# Substitutions in a minibinder against an ARL9-like protein

The target is an ADP-ribosylation factor-like protein 9-like sequence from Osteoglossocephalai, possibly a single domain of the full protein. A 79-residue minibinder addresses a site built from strand, helices and loops.

Target sequence: MFIVRSSGSQVLVLGLDGAGKTSLLHYFAGNSLIQDVTPTEGFNAVSINKEDFHVEFLEIGGTENLRSYWKKYLCKAQVLVYVVDSSDARRFPLAKKHLHELIAGDPHLALVVLANKQDVAGACGITELHEALSLAEVGDERKLFLIGTYVKKGDSEIPSSVQDARDLIFHMISDSR

Starting binder sequence: NITPVEELTVPEALRQLRQLHARVRRMVADGSASKEDKRALRRLIERHLVWLYANGVSANELFELQAKVEEDLIRLAKQ

Predicted structure:
């Protein structure tokens, strides 16, 4: 029986197709006994229990036909996690466009940008990605974190950068009450 | 253990955050920090950042320091 539970917490995980969202979410849940990732039609819901609270993650796929659903689910989110393939600079303008369209209506929504695939040669650095996504335009009135992550194919261990991002998200959810 | 950031003024918290960043840089150069030490340092840095946001410092005001810190934390994590 649960003694303490943070009800109503919602983390929305978005980003273009191929950014690595599903793999990150899988690793966020990887040491959790209570997780069932059900990849159906581009939606993945994962519940993660930490000692004192329960956090629900919803991932929506980033293909063009799925992006129309992003705004629909944003109203329930306490934290937006936006995942970017740092090695794919050709798509930065598209990633920027959709991010800014998403958050234009809520200047206070907390934002965590995951600069994913930092292990790939040629991956964009944090400072360069901040400029490429024009994050200065949206950082005045909201909590905004830009964190480098990577997930190696086939690794069974959760990289420390992914664990740290998860811990930050949990901290933000616990503090937003 | 104790995170004293809540007892600091904003200038003191910023000064402490810069000291923590310098500690990250030393750990990167030394190459010998334990996994636990690396994670503890990142958590302490994140507590300072969250506290600074709660006390009216905007993400734009912190960006240059936050970006430099994060770049070095990535280097540290890859060790």
């Amino acid at each position: 029986m649960f003694i303490v539970r943070s009800s109503g917490s919602q983390v929305l995980v978005l980003g273009l197709d191929g950014a690595g969202k599903t793999s990150l979410l899988h690793y966020f849940a990887g040491n959790s006994l209570i997780q069932d990732v059900t990849p159906t039609e581009g939606f993945n819901a994962v519940s993660i229990n930490k000692e004192d609270f329960h956090v629900e993650f919803l991932e929506i796929g980033g293909t063009e036909n799925l992006r129309s659903y992003w705004k629909k689910y944003l109203c329930k989110a306490q934290v937006l996690v936006y995942v970017v393939d740092s090695s794919d600079a050709r798509r930065f303008p598209l990633a920027k466009k959709h991010l800014h369209e998403l958050i234009a209506g809520d200047p206070h929504l907390a934002l965590v940008v995951l600069a994913n695939k930092q292990d790939v040669a040629g991956a964009c650095g944090i400072t360069e990605l901040h400029e490429a996504l024009s994050l200065a335009e949206v950082g005045d009135e909201r909590k905004l974190f830009l964190i480098g992550t990577y997930v190696k194919k086939g690794d069974s261990e959760i990289p420390s950068s992914v664990q740290d991002a998860r811990d930050l998200i949990f901290h933000m959810i616990s503090d937003s009450r | 253990n104790i995170t004293p950031v809540e007892e600091l003024t904003v200038p003191e918290a910023l000064r402490q955050l810069r000291q923590l960043h310098a500690r990250v840089r030393r750990m990167v150069a030394d190459g010998s920090a334990s996994k636990e030490d690396k994670r503890a340092l990142r958590r302490l840095i994140e507590r300072h950042l969250v506290w600074l946001y709660a006390n009216g410092v905007s993400a734009n005001e912190l960006f240059e320091l936050q970006a430099k810190v994060e770049e070095d934390l990535i280097r540290l994590a890859k060790q």

The site centres on the target strand from L144 to T149. The binder's second helix lies against a target helix bearing acidic D164 and D167, followed by L168 and H171. Its third helix runs from the target's G139 loop, past I126 and T127, to Q118 and Y150. Throughout, residues numbered above 100 belong to the target, and the rest to the binder.

All structures are models, and every verdict on binding is a prediction drawn from them, not a measurement. Each round applies substitutions to the best design so far and is judged against it.

## Round 1: E46S, N60L and E70Y

With E46S, N60L and E70Y, the binder is predicted to bind worse, and the starting design stays. Originally E46 rests against target L168, N60 hydrogen-bonds to A136, G139 and D140, and E70 bonds to the G148 backbone. Leucine cannot make asparagine's side-chain hydrogen bonds, but the variant has no reliable placement, so the cause remains uncertain.

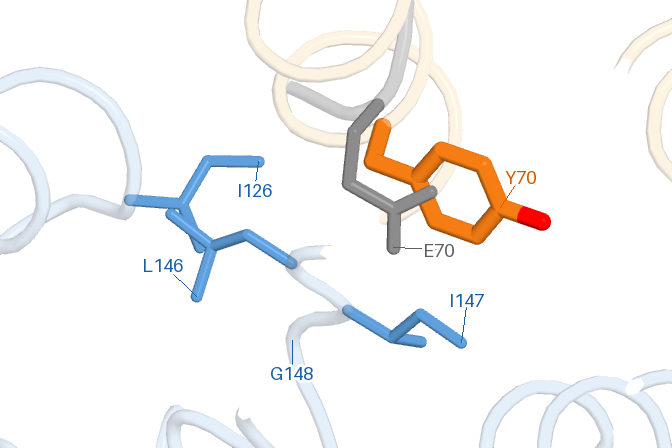
E70Y near I126, L146, I147 and G148, with the old side chain in gray, the new in orange and target residues in blue. In every panel, a dashed line is a polar contact in that particular model; only those that persist from model to model count as bonds in the text.

## Round 2: Y53S, A54S and K78M

Y53S, A54S and K78M yield a design predicted to bind far better, and all three are carried forward. In helix 2, S53 largely withdraws from target K143 and F145, while S54 gains a hydrogen bond to K143. In helix 3, M78 trades lysine's bond to the Q118 backbone for contact with Q118 and D119, still touching Y150. Binder Q66 also gains a bond to the L146 backbone. Less crowding near the strand may help, though no substitution is tested alone.

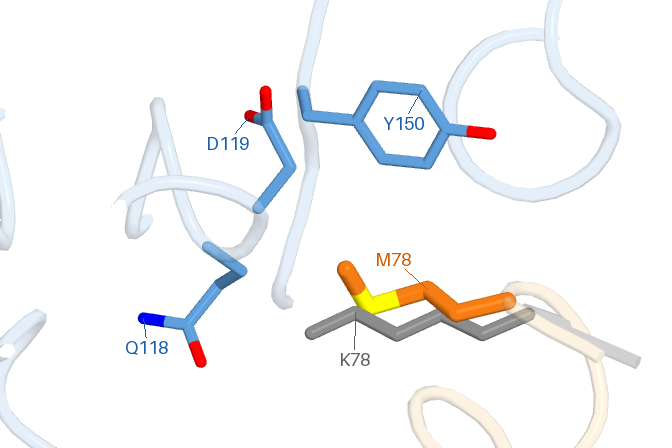
K78M beside target Q118, D119 and Y150.

## Round 3: R75A

R75A leaves predicted binding about the same and is not retained. Neither side chain at this helix 3 position makes lasting contact with the target, which probably explains the indifference.

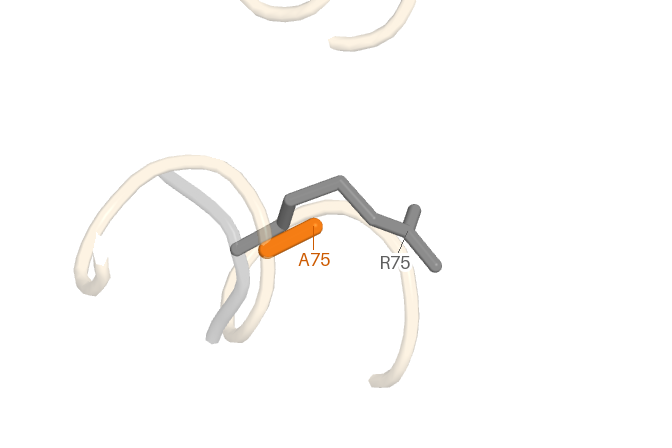
R75A, with no target residue near enough to be drawn.

## Round 4: R42F, A59T and E70N

The combination of R42F, A59T and E70N is predicted to bind far worse and is discarded. It removes the arginine that pairs with target D164, enlarges the alanine against G139 and L144, and shortens the glutamate reaching G148. The modelled pose is too uncertain to show which matters.

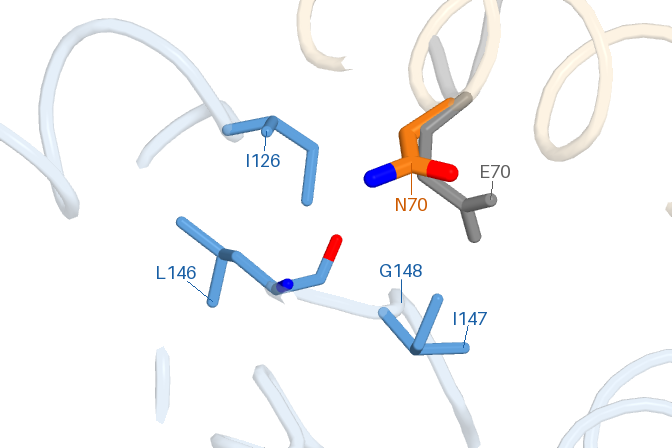
E70N, overlaid on the earlier design's pose, near target I126, L146, I147 and G148.

## Round 5: E71D

After E71D, predicted binding is essentially unchanged, so glutamate stays. The shorter aspartate still touches target I126 and hydrogen-bonds to T127, while its bond to the backbone shifts from T127 to I126. Either acid appears to suit this spot.

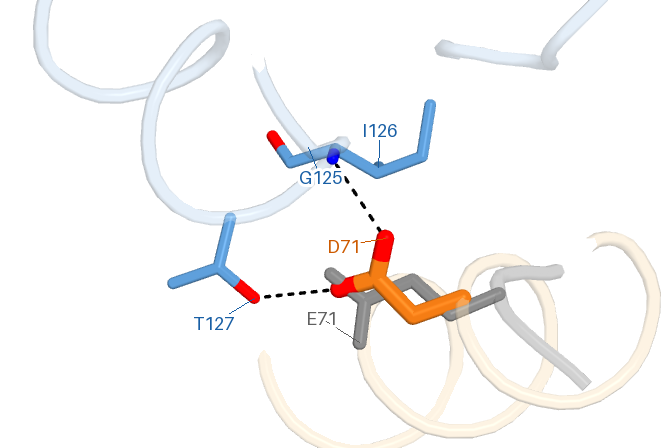
E71D beside target G125, I126 and T127.

## Round 6: N60Y

N60Y is predicted to bind far worse and is dropped. Near the start of helix 3, N60 nestles against target A136, G139 and D140 and hydrogen-bonds to each. The tyrosine variant cannot be placed with confidence, as with the earlier variant containing leucine here. This corner seems to need a compact polar side chain.

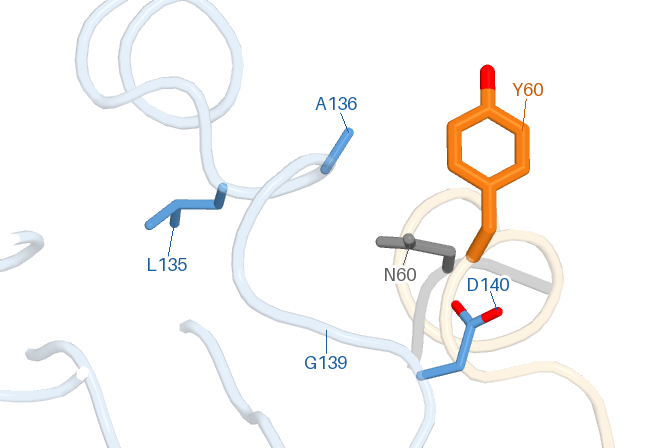
N60Y among target L135, A136, G139 and D140.

## Round 7: S53F

With S53F, the design is predicted to bind far worse, and serine remains. Phenylalanine presses against target K143 and F145, which serine only grazes, so added contact is no guarantee of improvement. Since the original tyrosine also belongs to a poorer design, an aromatic ring may crowd the target strand.

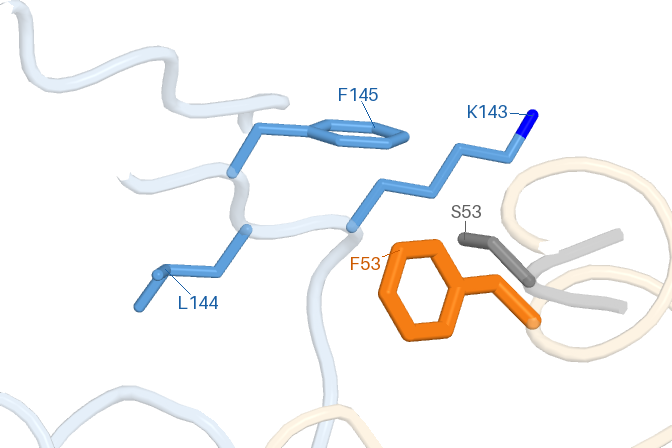
S53F facing target K143, L144 and F145.

## Round 8: E46H, L49N and E70K

E46H, L49N and E70K together are predicted to bind far worse, and none is kept. H46 touches target D164 instead of L168, and N49, like leucine, only brushes F145. K70 retains contact with I126 but loses I147 and the G148 hydrogen bond, while binder Q66 loses its bond to L146. Weaker attachment along the strand is a plausible cause.

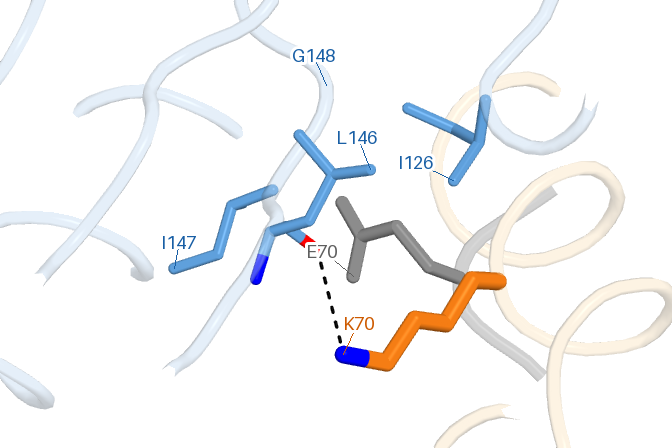
E70K near target I126, L146, I147 and G148.

## Round 9: R42K

R42K makes no appreciable difference to predicted binding and is not adopted. Lysine preserves the salt bridge to target D164 and adds a hydrogen bond to Y150, while binder V50 loses contact with D175. The two basic residues appear interchangeable here.

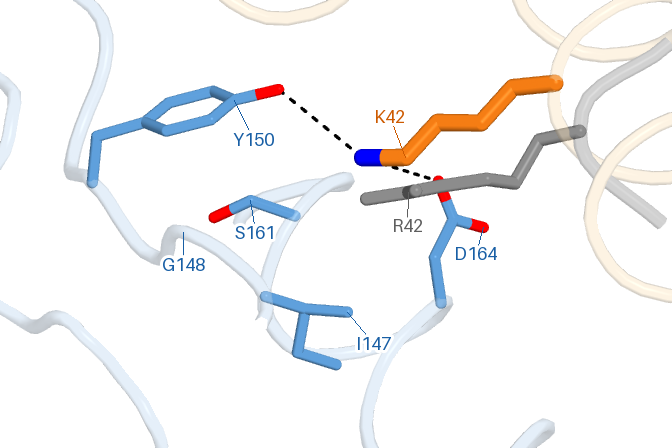
R42K near target I147, G148, Y150, S161 and D164.

## Round 10: I74L

The I74L variant is predicted to bind better and becomes the best design so far. Both side chains lie against target Q118, I126 and G148, so the local contacts do not explain the gain. Leucine may fit more comfortably, and it generally favors helices more than isoleucine does. Elsewhere, binder E46 gains a hydrogen bond to H171.

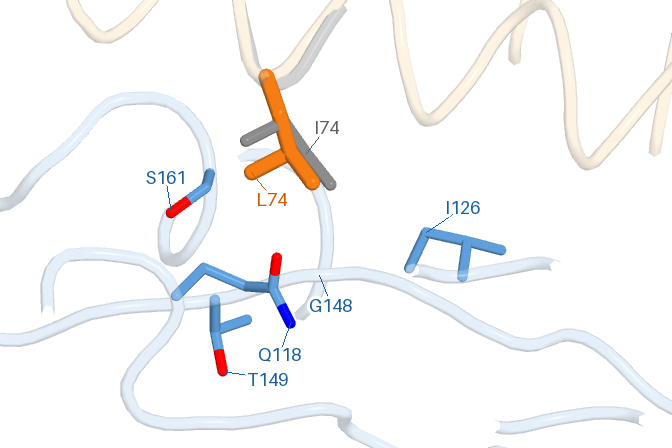
I74L among target Q118, I126, G148, T149 and S161.

## Round 11: R42F, L65I and A77S

Predicted binding holds roughly level with R42F, L65I and A77S, and the set is left behind. F42 still touches target D164 but loses arginine's salt bridge and its hydrogen bond to Q163. Binder R39 now pairs with D164, and S77 bonds to Y150 and S160, possibly compensating. Position 65 stays clear of the target.

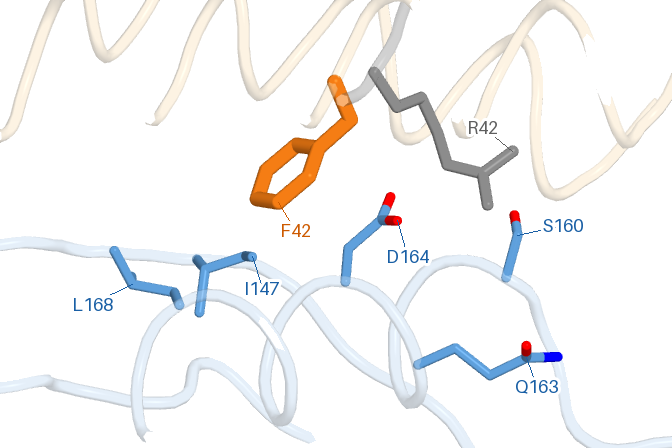
R42F near target I147, S160, Q163, D164 and L168.

## Round 12: N55R, Q66N and E70S

The design carrying N55R, Q66N and E70S is predicted to bind far worse and is set aside. Position 55 has no persistent target contact before or after. The shorter N66 and S70 lose the hydrogen bonds to the L146 and G148 backbones. Binder E46 also leaves H171 and approaches D164, where like charges may repel.

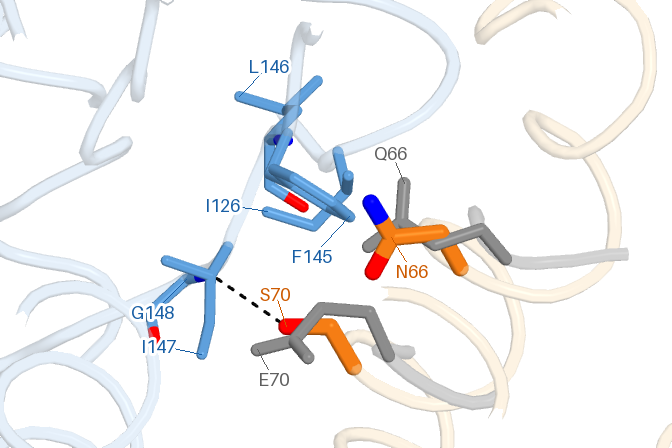
E70S and Q66N along target I126, F145, L146, I147 and G148.

## Round 13: Q66N, E70S and A77S

Combining Q66N, E70S and A77S gives a design predicted to bind worse, which is not kept. N66 only skims the target strand, and S70 bonds to the L146 backbone instead of G148. S77 adds hydrogen bonds to Y150 and S161, apparently too little to offset the altered hold on the strand.

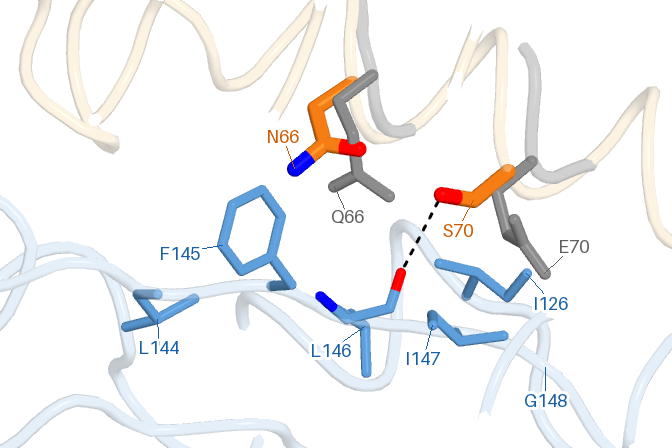
E70S and Q66N beside target I126 and the strand from L144 to G148.

## Round 14: R42F, A59T and M78R

R42F, A59T and M78R are together predicted to bind worse and are discarded. F42 again gives up the salt bridge to target D164. T59 bonds to the backbones of G139, R142 and L144, but neighbouring N60 loses its backbone bond to G139. R78 bonds to the Q118 backbone and forfeits methionine's contact with Y150. Because R42F is tolerated in round 11, suspicion falls on the other two.

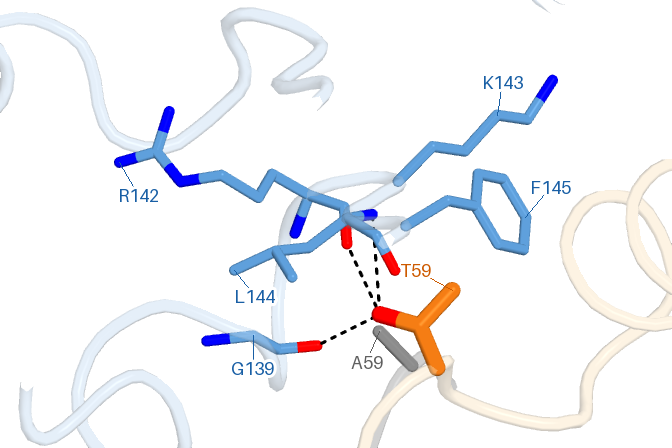
A59T beside target G139, R142, K143, L144 and F145.

## Round 15: E46D, S58Q and A77R

With E46D, S58Q and A77R, the binder is predicted to bind far worse, and none is retained. D46 keeps target L168 but no longer reaches H171, and Q58, in the binder's loop, loosens contact with D140. R77 gains a salt bridge to D164, yet binder A59 loses its hold on G139 and L144. The bulkier side chains may displace that end of helix 3.

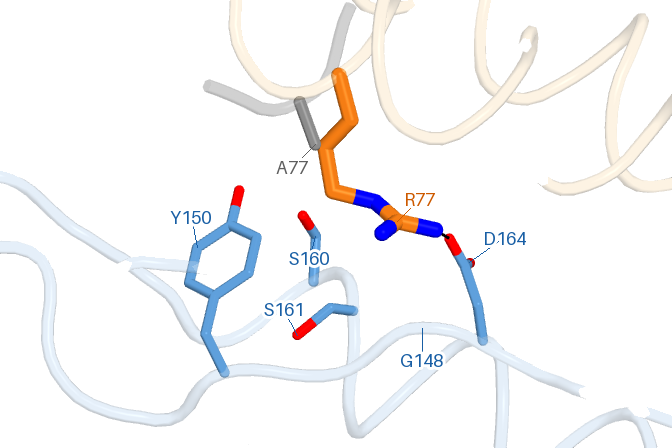
A77R near target G148, Y150, S160, S161 and D164.

## Round 16: E46M, Q66N and E70S

E46M, Q66N and E70S produce a design predicted to bind better, and all three are kept. M46 gives up target H171 and lies across D164, D167 and L168, placing an uncharged, flexible chain beside the acids. N66 and S70 now preserve the backbone hydrogen bonds to L146 and G148, and binder L49 and V50 gain contact with F145. Given rounds 12 and 13, methionine may let the shorter pair reach the strand, although E46M is never tested alone.

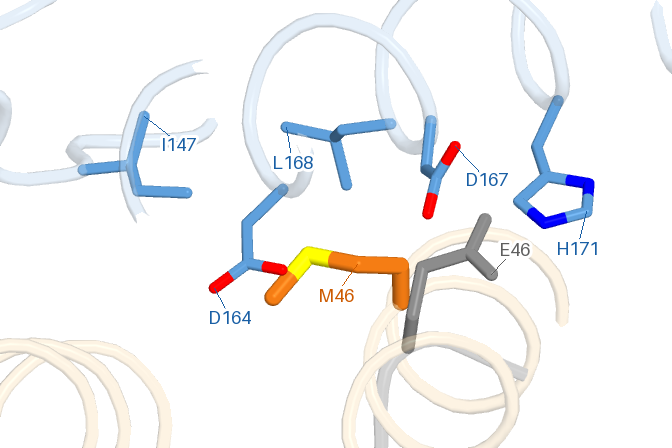
E46M near target I147, D164, D167, L168 and H171.

## The final design and what the target favors

The best design overall comes from round 16. It carries E46M, Y53S, A54S, Q66N, E70S, I74L and K78M, has a confidently modelled interface, and is predicted to bind far better than the start.

Final binder sequence: NITPVEELTVPEALRQLRQLHARVRRMVADGSASKEDKRALRRLIMRHLVWLSSNGVSANELFELNAKVSEDLLRLAMQ

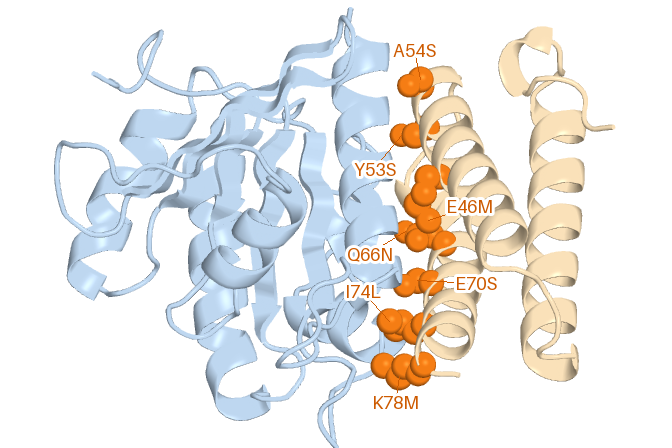
The final complex, with the target pale blue, the binder pale orange and side chains that differ from the start as orange spheres.

Along helix 2, the predictions favor basic residues facing the target's acids: R39 and R42 near D164, and R47 near D175. Position 42 also accepts lysine and, in one combination, phenylalanine. Nonpolar M46, L49 and V50 cover L168 and F145, while small serines at 53 and 54 suit the region around K143.

Along helix 3, they favor compact A59 and polar N60 at the G139 loop, and side chains at 66 and 70 that hydrogen-bond to the strand backbone. Asparagine and serine improve the prediction there only alongside M46. F63 rests against T127 and H130, either acid serves at 71, and L74 and M78 provide nonpolar contact around Q118 and Y150.

The clearest things to avoid are aromatic rings at 53 and 60. Combinations that loosen the hold on the G139 loop or the target strand are also predicted to bind worse, even when they add hydrogen bonds or a salt bridge elsewhere.